# A minibinder on the strands of a DUF5680 protein

The starting design is a helical minibinder of 93 residues. It rests two helices and their adjoining loops against the strands of its target, a DUF5680 domain-containing protein from the unclassified Parcubacteria group. Nothing here is measured: structures and outcomes alike are computed predictions.

Target sequence: MSTSQLNKFLVKAKISTYASSGESEEKLFPDGSKEFEFRKKELKYRDRYFGFNPFLGQEVVFQKGKIVWGMNYYSEIISKIIPPKQVYQFLQRALKKIPDGKPFRGPRRFKKDNFQYFNEVKGVVEKFEGEEKIFYKRKLIYRLIYHGGVVMEFFS

Starting binder sequence: QASAGETKEDYLRRMREALEAGDFKALLEVADEKVQKFSEPDVDEEVKERALEAAKNSDSPEAVGELVEFLDAFGDDDHEERLREIVKAWLAR

Predicted complex (target, then binder):
Amino acid sequence: MSTSQLNKFLVKAKISTYASSGESEEKLFPDGSKEFEFRKKELKYRDRYFGFNPFLGQEVVFQKGKIVWGMNYYSEIISKIIPPKQVYQFLQRALKKIPDGKPFRGPRRFKKDNFQYFNEVKGVVEKFEGEEKIFYKRKLIYRLIYHGGVVMEFFS
Amino acid sequence: QASAGETKEDYLRRMREALEAGDFKALLEVADEKVQKFSEPDVDEEVKERALEAAKNSDSPEAVGELVEFLDAFGDDDHEERLREIVKAWLAR
């Protein structure tokens, strides 16, 4: 699978997942984790996470049932001046603006009302790390760190 | 690429250099780096005022576009209103 094919699939999967707040069937597991899936042909995207604030989770892509890509993330709301649901509503708006060809959370910058979103990534889809931040009235209220890349199965 | 140990004054100097060079893509990059390093979404008032003046005086659609992107991200309501007037005048040419 080419880098371009991976990028296109990830952007589509993430838009489908982010845009589905309340519409896509979220699968709840006995361990308290929640999961979204997106499938297209031989590719399956899975986003599985634990918690509400803070939260941590993992996105993975399978090709013909074999893992080929993954991303880990951990987040927290740093300030309680804004209810978590409002922070997450703004976050969802920002994440829906994910740029074509850059499947790393949201856009570099997004602003609405008194909220500002920033996202900085180092690397490419094959190996990357990044951080997204949300400010309300110029005060940092949320951050998420992430990293990932291509994954290979090993047989020993 | 951010240098380890850079101060806010170092970032201001770099933004001034970008403005003087007319390199508004670099201006955006330096501002983004500062936001990440200090977790502060602001840039200095001097920089925003000089960006507005650059947009007013530019004949380059590319430069105006980059300056609009900068002021949309980092300007306040006053900067945004003044920018709208500059863009209107630019489009009337």

The binder's Val35, Ser39, Pro41 and Phe74 cover an aromatic patch formed by target Phe118 and Phe135. Around it, binder acids meet target bases: Asp32 pairs with Arg108 and Arg109, Glu69 with Arg109, Asp42 with Arg138, and Glu80 with Lys111. Each candidate is built from, and compared with, the best design so far, called the parent sequence.

## The aromatic patch and its borders

With Gln36→Arg and Asp42→Glu in place, the binder is predicted to fall far short of the parent sequence. Binder Gln36 normally hydrogen-bonds to target Lys133, and Asp42 lies against Arg138, but this candidate cannot be placed reliably. Arginine may repel the lysine, or the longer glutamate may fit poorly; the effects cannot be separated.

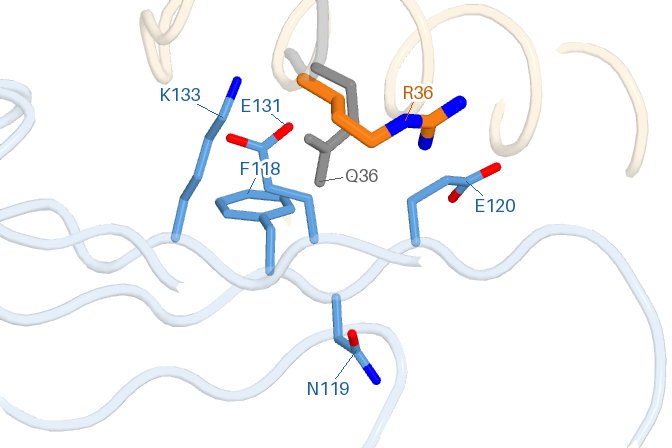
Gln36→Arg is overlaid on the parent pose, with the old side chain gray, the new one orange, and target residues including Glu120 and Lys133 blue. Each close-up shows one of several predicted models, with close polar atoms joined by dashes; the text follows the consensus of the predictions, so the two can differ.

In comparison to the parent sequence, the binder carrying Val35→Leu shows a large loss of predicted affinity. The valine, on helix 2, touches both target phenylalanines. Leucine keeps the hydrophobic character and adds a carbon, but with no dependable bound model, contacts cannot explain the loss.

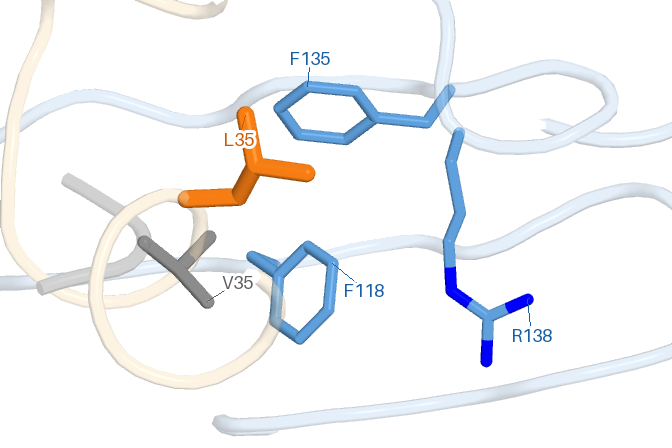
Val35→Leu is shown beside target Phe118, Phe135 and Arg138.

After Ser39→Gly and Phe74→Ile, the binder is expected to bind far more weakly than the parent sequence. Glycine removes the loop side chain that meets target Lys133 and Phe135, while isoleucine replaces the helix 4 ring lying against Arg109 and Phe118. The resulting pose is uncertain, and either change could be responsible.

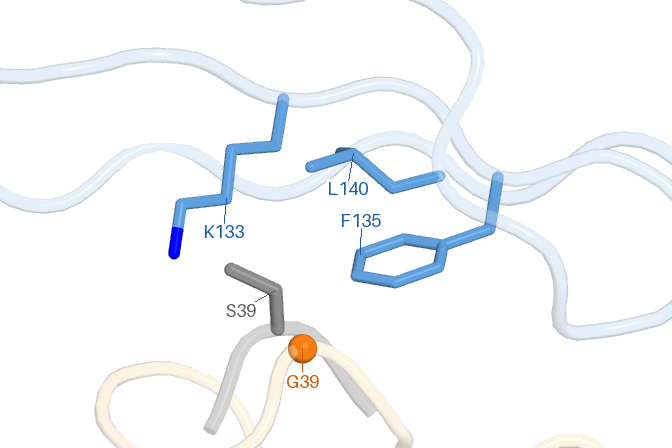
Ser39→Gly appears with target Lys133, Phe135 and Leu140.

The candidate with Ser39→Asn and Ala73→Phe is predicted to associate more readily than the parent sequence. Asn39 keeps the serine's hydrogen bond to target Lys133 and extends its packing to Leu140. Phe73 retains the alanine's backbone bond to target Gln116 and adds a ring against Arg109, Phe110, Lys111 and Phe118. Binder Pro41 and Gly75 also gain backbone bonds to Arg138. Fuller coverage of the strands plausibly helps, though neither change can be credited alone. Both are carried forward.

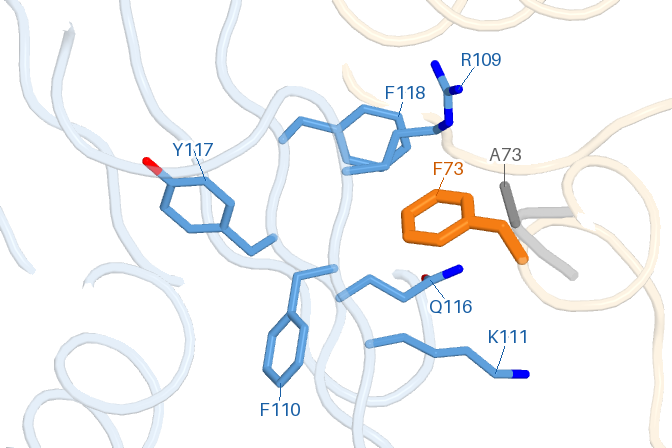
Ala73→Phe is shown among target Arg109, Phe110, Lys111, Gln116, Tyr117 and Phe118.

## The basic rim and the loop after helix 2

Glu69→Phe, compared with the new parent sequence, is predicted to reduce affinity greatly. The ring on helix 4 still touches target Arg109 but cannot form the glutamate's salt bridge. Charge pairing seems to matter here, and a new bridge from binder Glu29 to Arg108 does not compensate.

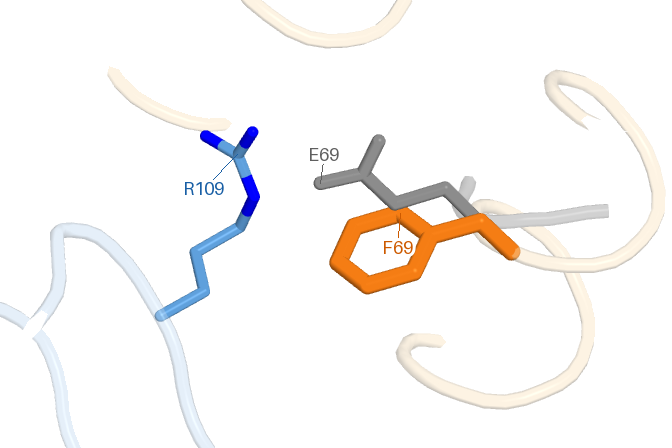
Glu69→Phe is shown next to target Arg109.

Carrying Asn39→Pro and Asp72→Ile, the design is modelled as a much weaker binder than the parent sequence. Proline loses the asparagine's hydrogen bond to target Lys133 and only grazes Phe135 and Leu140, while binder Gln36 loses part of its own hold on that lysine. Ile72 preserves the backbone bond to target Lys111. The contacts point toward the loop, although the changes are not tested separately.

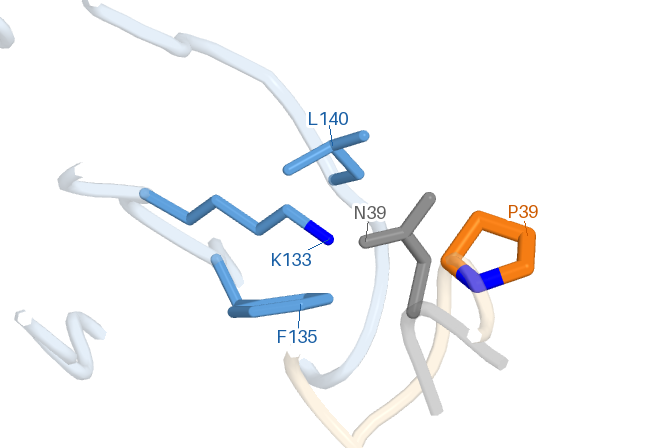
Asn39→Pro appears with target Lys133, Phe135 and Leu140.

With Asp32→Ala in place, the binder is computed to underperform the parent sequence by a wide margin. The aspartate on helix 2 bridges target Arg108 and Arg109, whereas the small, neutral alanine scarcely reaches the surface. Binder Asn39 and Pro41 also lose packing on the aromatic patch, suggesting that this acid helps seat the wider interface.

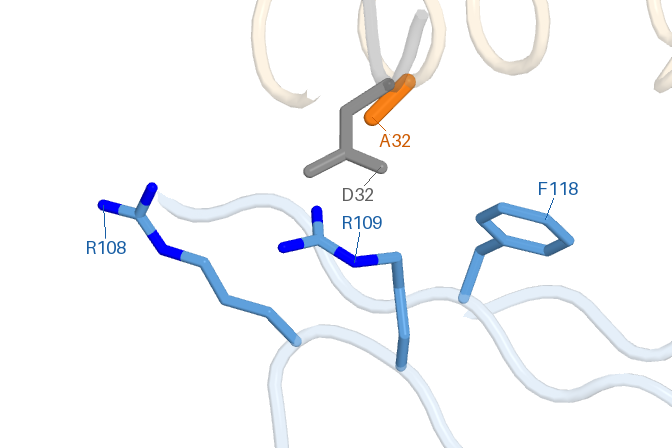
Asp32→Ala is shown with target Arg108, Arg109 and Phe118.

In comparison to the parent sequence, the binder carrying Pro41→His shows a loss of predicted affinity. Histidine keeps the proline's packing partners and hydrogen-bonds to target Gln116 and Arg138. However, binder Asn39 leaves Phe135, and Phe73 loses its backbone bond to Gln116. The compact, rigid proline may hold the loop in a shape that suits these other contacts.

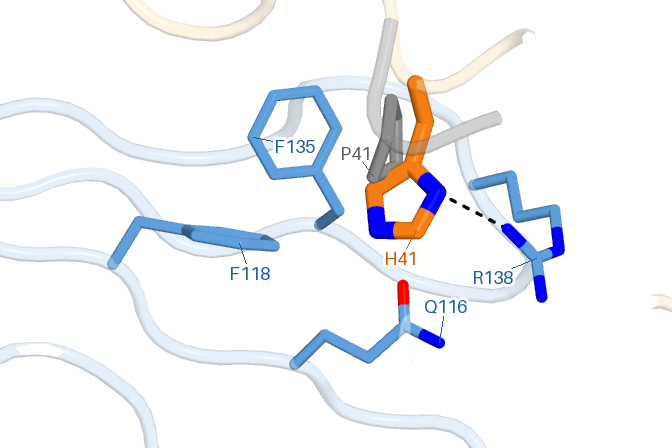
Pro41→His is shown among target Gln116, Phe118, Phe135 and Arg138.

## The two helix faces and their edges

After Val35→Leu and Asp72→Leu, the binder is expected to gain affinity over the parent sequence. Leu35 touches the same two target phenylalanines as valine, Leu72 keeps the backbone bond to Lys111, and a few packing contacts disappear elsewhere, so the contacts do not explain the gain. Val35→Leu fares badly on the starting design, so the difference presumably lies with Leu72, with the inherited Asn39 and Phe73, or with their combination. Both leucines are carried forward.

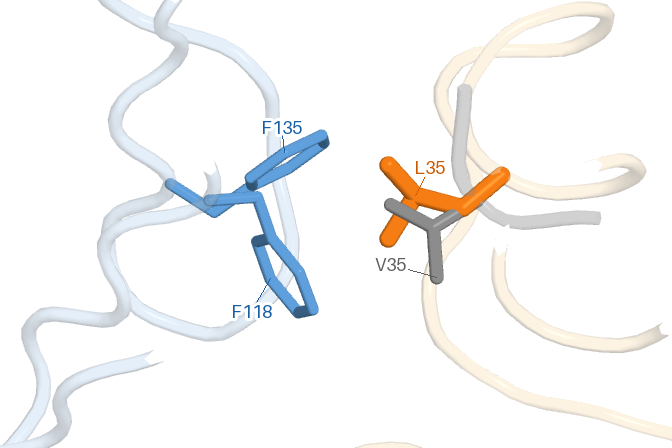
Val35→Leu is shown against target Phe118 and Phe135.

The candidate with Asp32→Tyr and Gln36→Asn is predicted to associate far less readily than the parent sequence. No trustworthy pose emerges. Tyrosine removes the charge facing target Arg108 and Arg109, which fits the alanine result, and the shorter amide at binder position 36 may also struggle to reach Lys133.

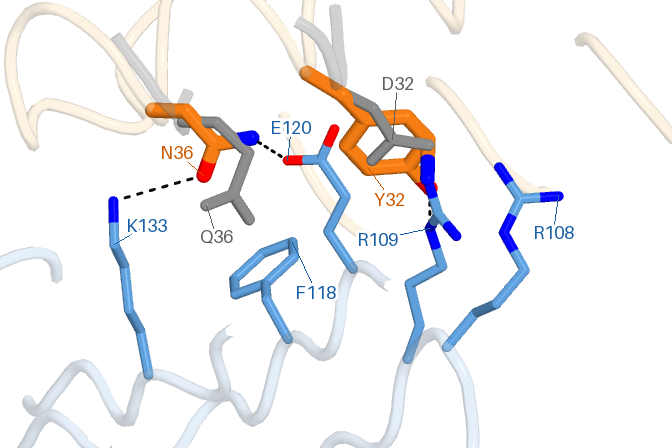
Asp32→Tyr and Gln36→Asn appear with target Arg108, Arg109, Phe118, Glu120 and Lys133.

Glu40→Arg, compared with the parent sequence, is predicted to reduce affinity. Either side chain at this loop position merely brushes target Phe135, yet binder Asn39 loses contact with Phe135, and Phe74 with Arg109. Reversing a charge near such a basic surface may be unfavorable even without close contact.

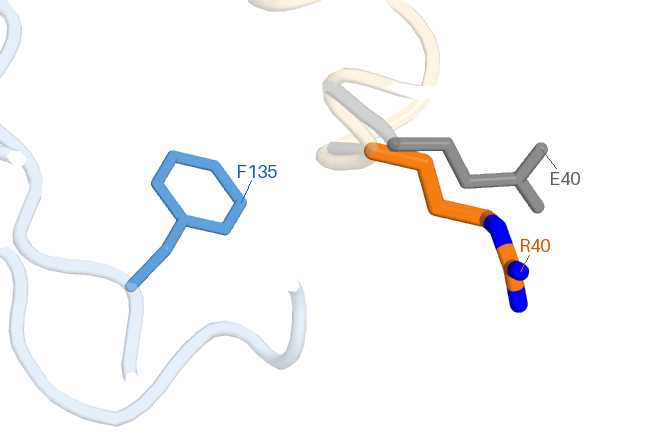
Glu40→Arg is shown near target Phe135.

Carrying Phe74→Tyr, the design is modelled as a much stronger binder than the parent sequence. The residue gives up its packing on target Arg109 and Phe118 and makes a backbone hydrogen bond to Arg138. On helix 2, binder Leu28 now meets Arg109, and Asp32 settles against Arg108 and Phe118, although Asn39 and Phe73 each lose a contact. The benefit may come from a reseating of the interface, since no bond is specifically traced to the added hydroxyl. Tyr74 is carried forward.

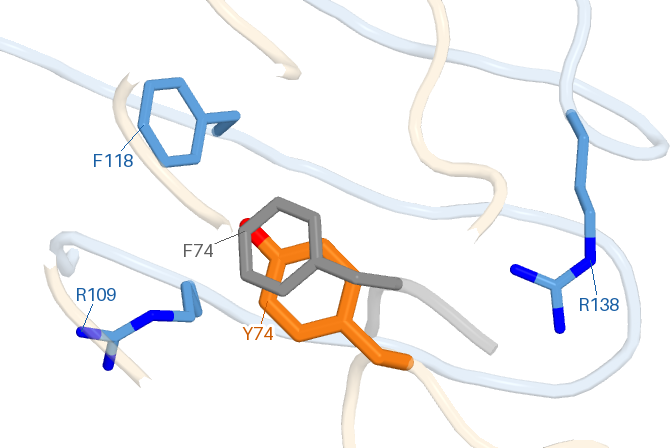
Phe74→Tyr is shown with target Arg109, Phe118 and Arg138.

With Asp42→His and Phe73→Trp in place, the binder is predicted to perform far below the parent sequence. Tryptophan touches the same target residues as phenylalanine, but histidine forfeits the salt bridge and most contact with Arg138. Binder Tyr74 and Gly75 lose backbone bonds to Arg138 and Lys111, respectively. The missing charge, the bulkier ring or both could be the cause.

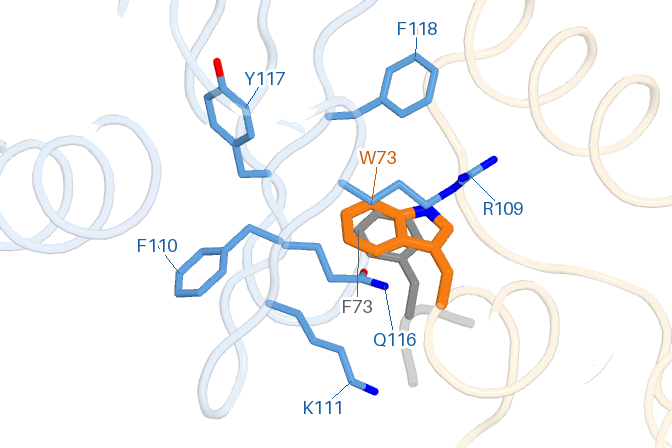
Phe73→Trp appears among target Arg109, Phe110, Lys111, Gln116, Tyr117 and Phe118.

In comparison to the parent sequence, the binder carrying Asp32→Leu shows a large loss of computed affinity. The aspartate now touches target Phe118 as well as pairing with Arg108 and Arg109, but the hydrophobic replacement yields no reliable pose. As with alanine and tyrosine, loss of the carboxylate is the likely problem.

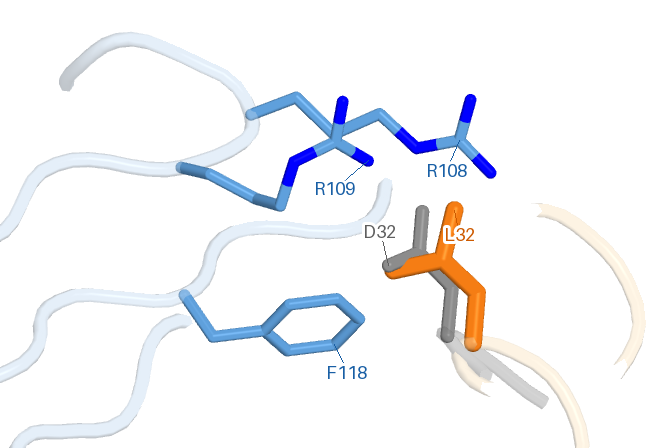
Asp32→Leu is shown beside target Arg108, Arg109 and Phe118.

After Leu35→Gln, the binder is expected to lose affinity relative to the parent sequence. Glutamine still lies on target Phe118 and Phe135 and adds a hydrogen bond to Lys133, while binder Asp32 loses its packing on Arg108. The new bond probably does not repay the cost of placing a polar amide on the aromatic patch.

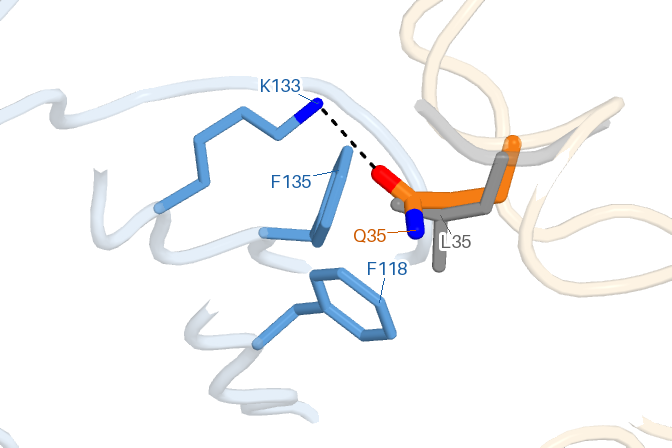
Leu35→Gln appears with target Phe118, Lys133 and Phe135.

## The whole interface

The best design is the Phe74→Tyr candidate, which also carries Val35→Leu, Ser39→Asn, Asp72→Leu and Ala73→Phe. It is predicted to bind far better than the starting design, and its interface is modelled with confidence.

Final binder sequence: QASAGETKEDYLRRMREALEAGDFKALLEVADEKLQKFNEPDVDEEVKERALEAAKNSDSPEAVGELVEFLLFYGDDDHEERLREIVKAWLAR

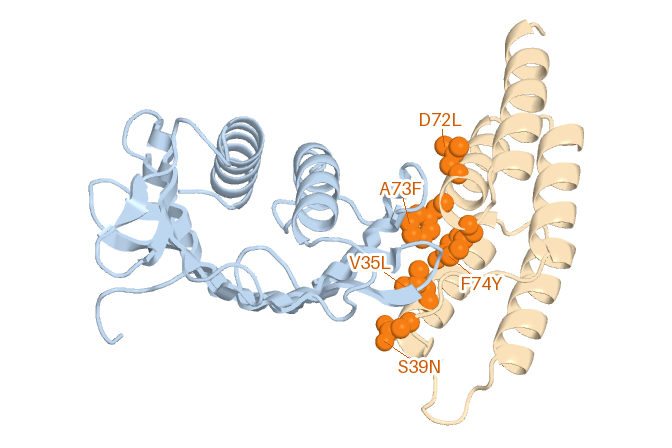
The final complex is shown with the target pale blue, the binder pale orange, and side chains that differ from the start as orange spheres.

The predictions favor a binder that covers target Phe118 and Phe135 with nonpolar side chains and answers the surrounding arginines with acids. Binder Leu35, Pro41 and Phe73 supply the cover, although Leu35 succeeds only alongside other changes, including Leu72. Tyrosine is strongly preferred to phenylalanine at position 74. Asp32 and Glu69 are the best-supported acids, facing target Arg108 and Arg109. Support for Asp42 opposite Arg138, and for the hydrogen-bonding Gln36 and Asn39 opposite Lys133, comes only from paired changes.

The predictions disfavor removing those acids, placing a positive charge at binder position 40, making position 35 polar, or exchanging Pro41 for histidine. On this surface, an extra hydrogen bond is no assurance of a gain when neighboring contacts are lost with it.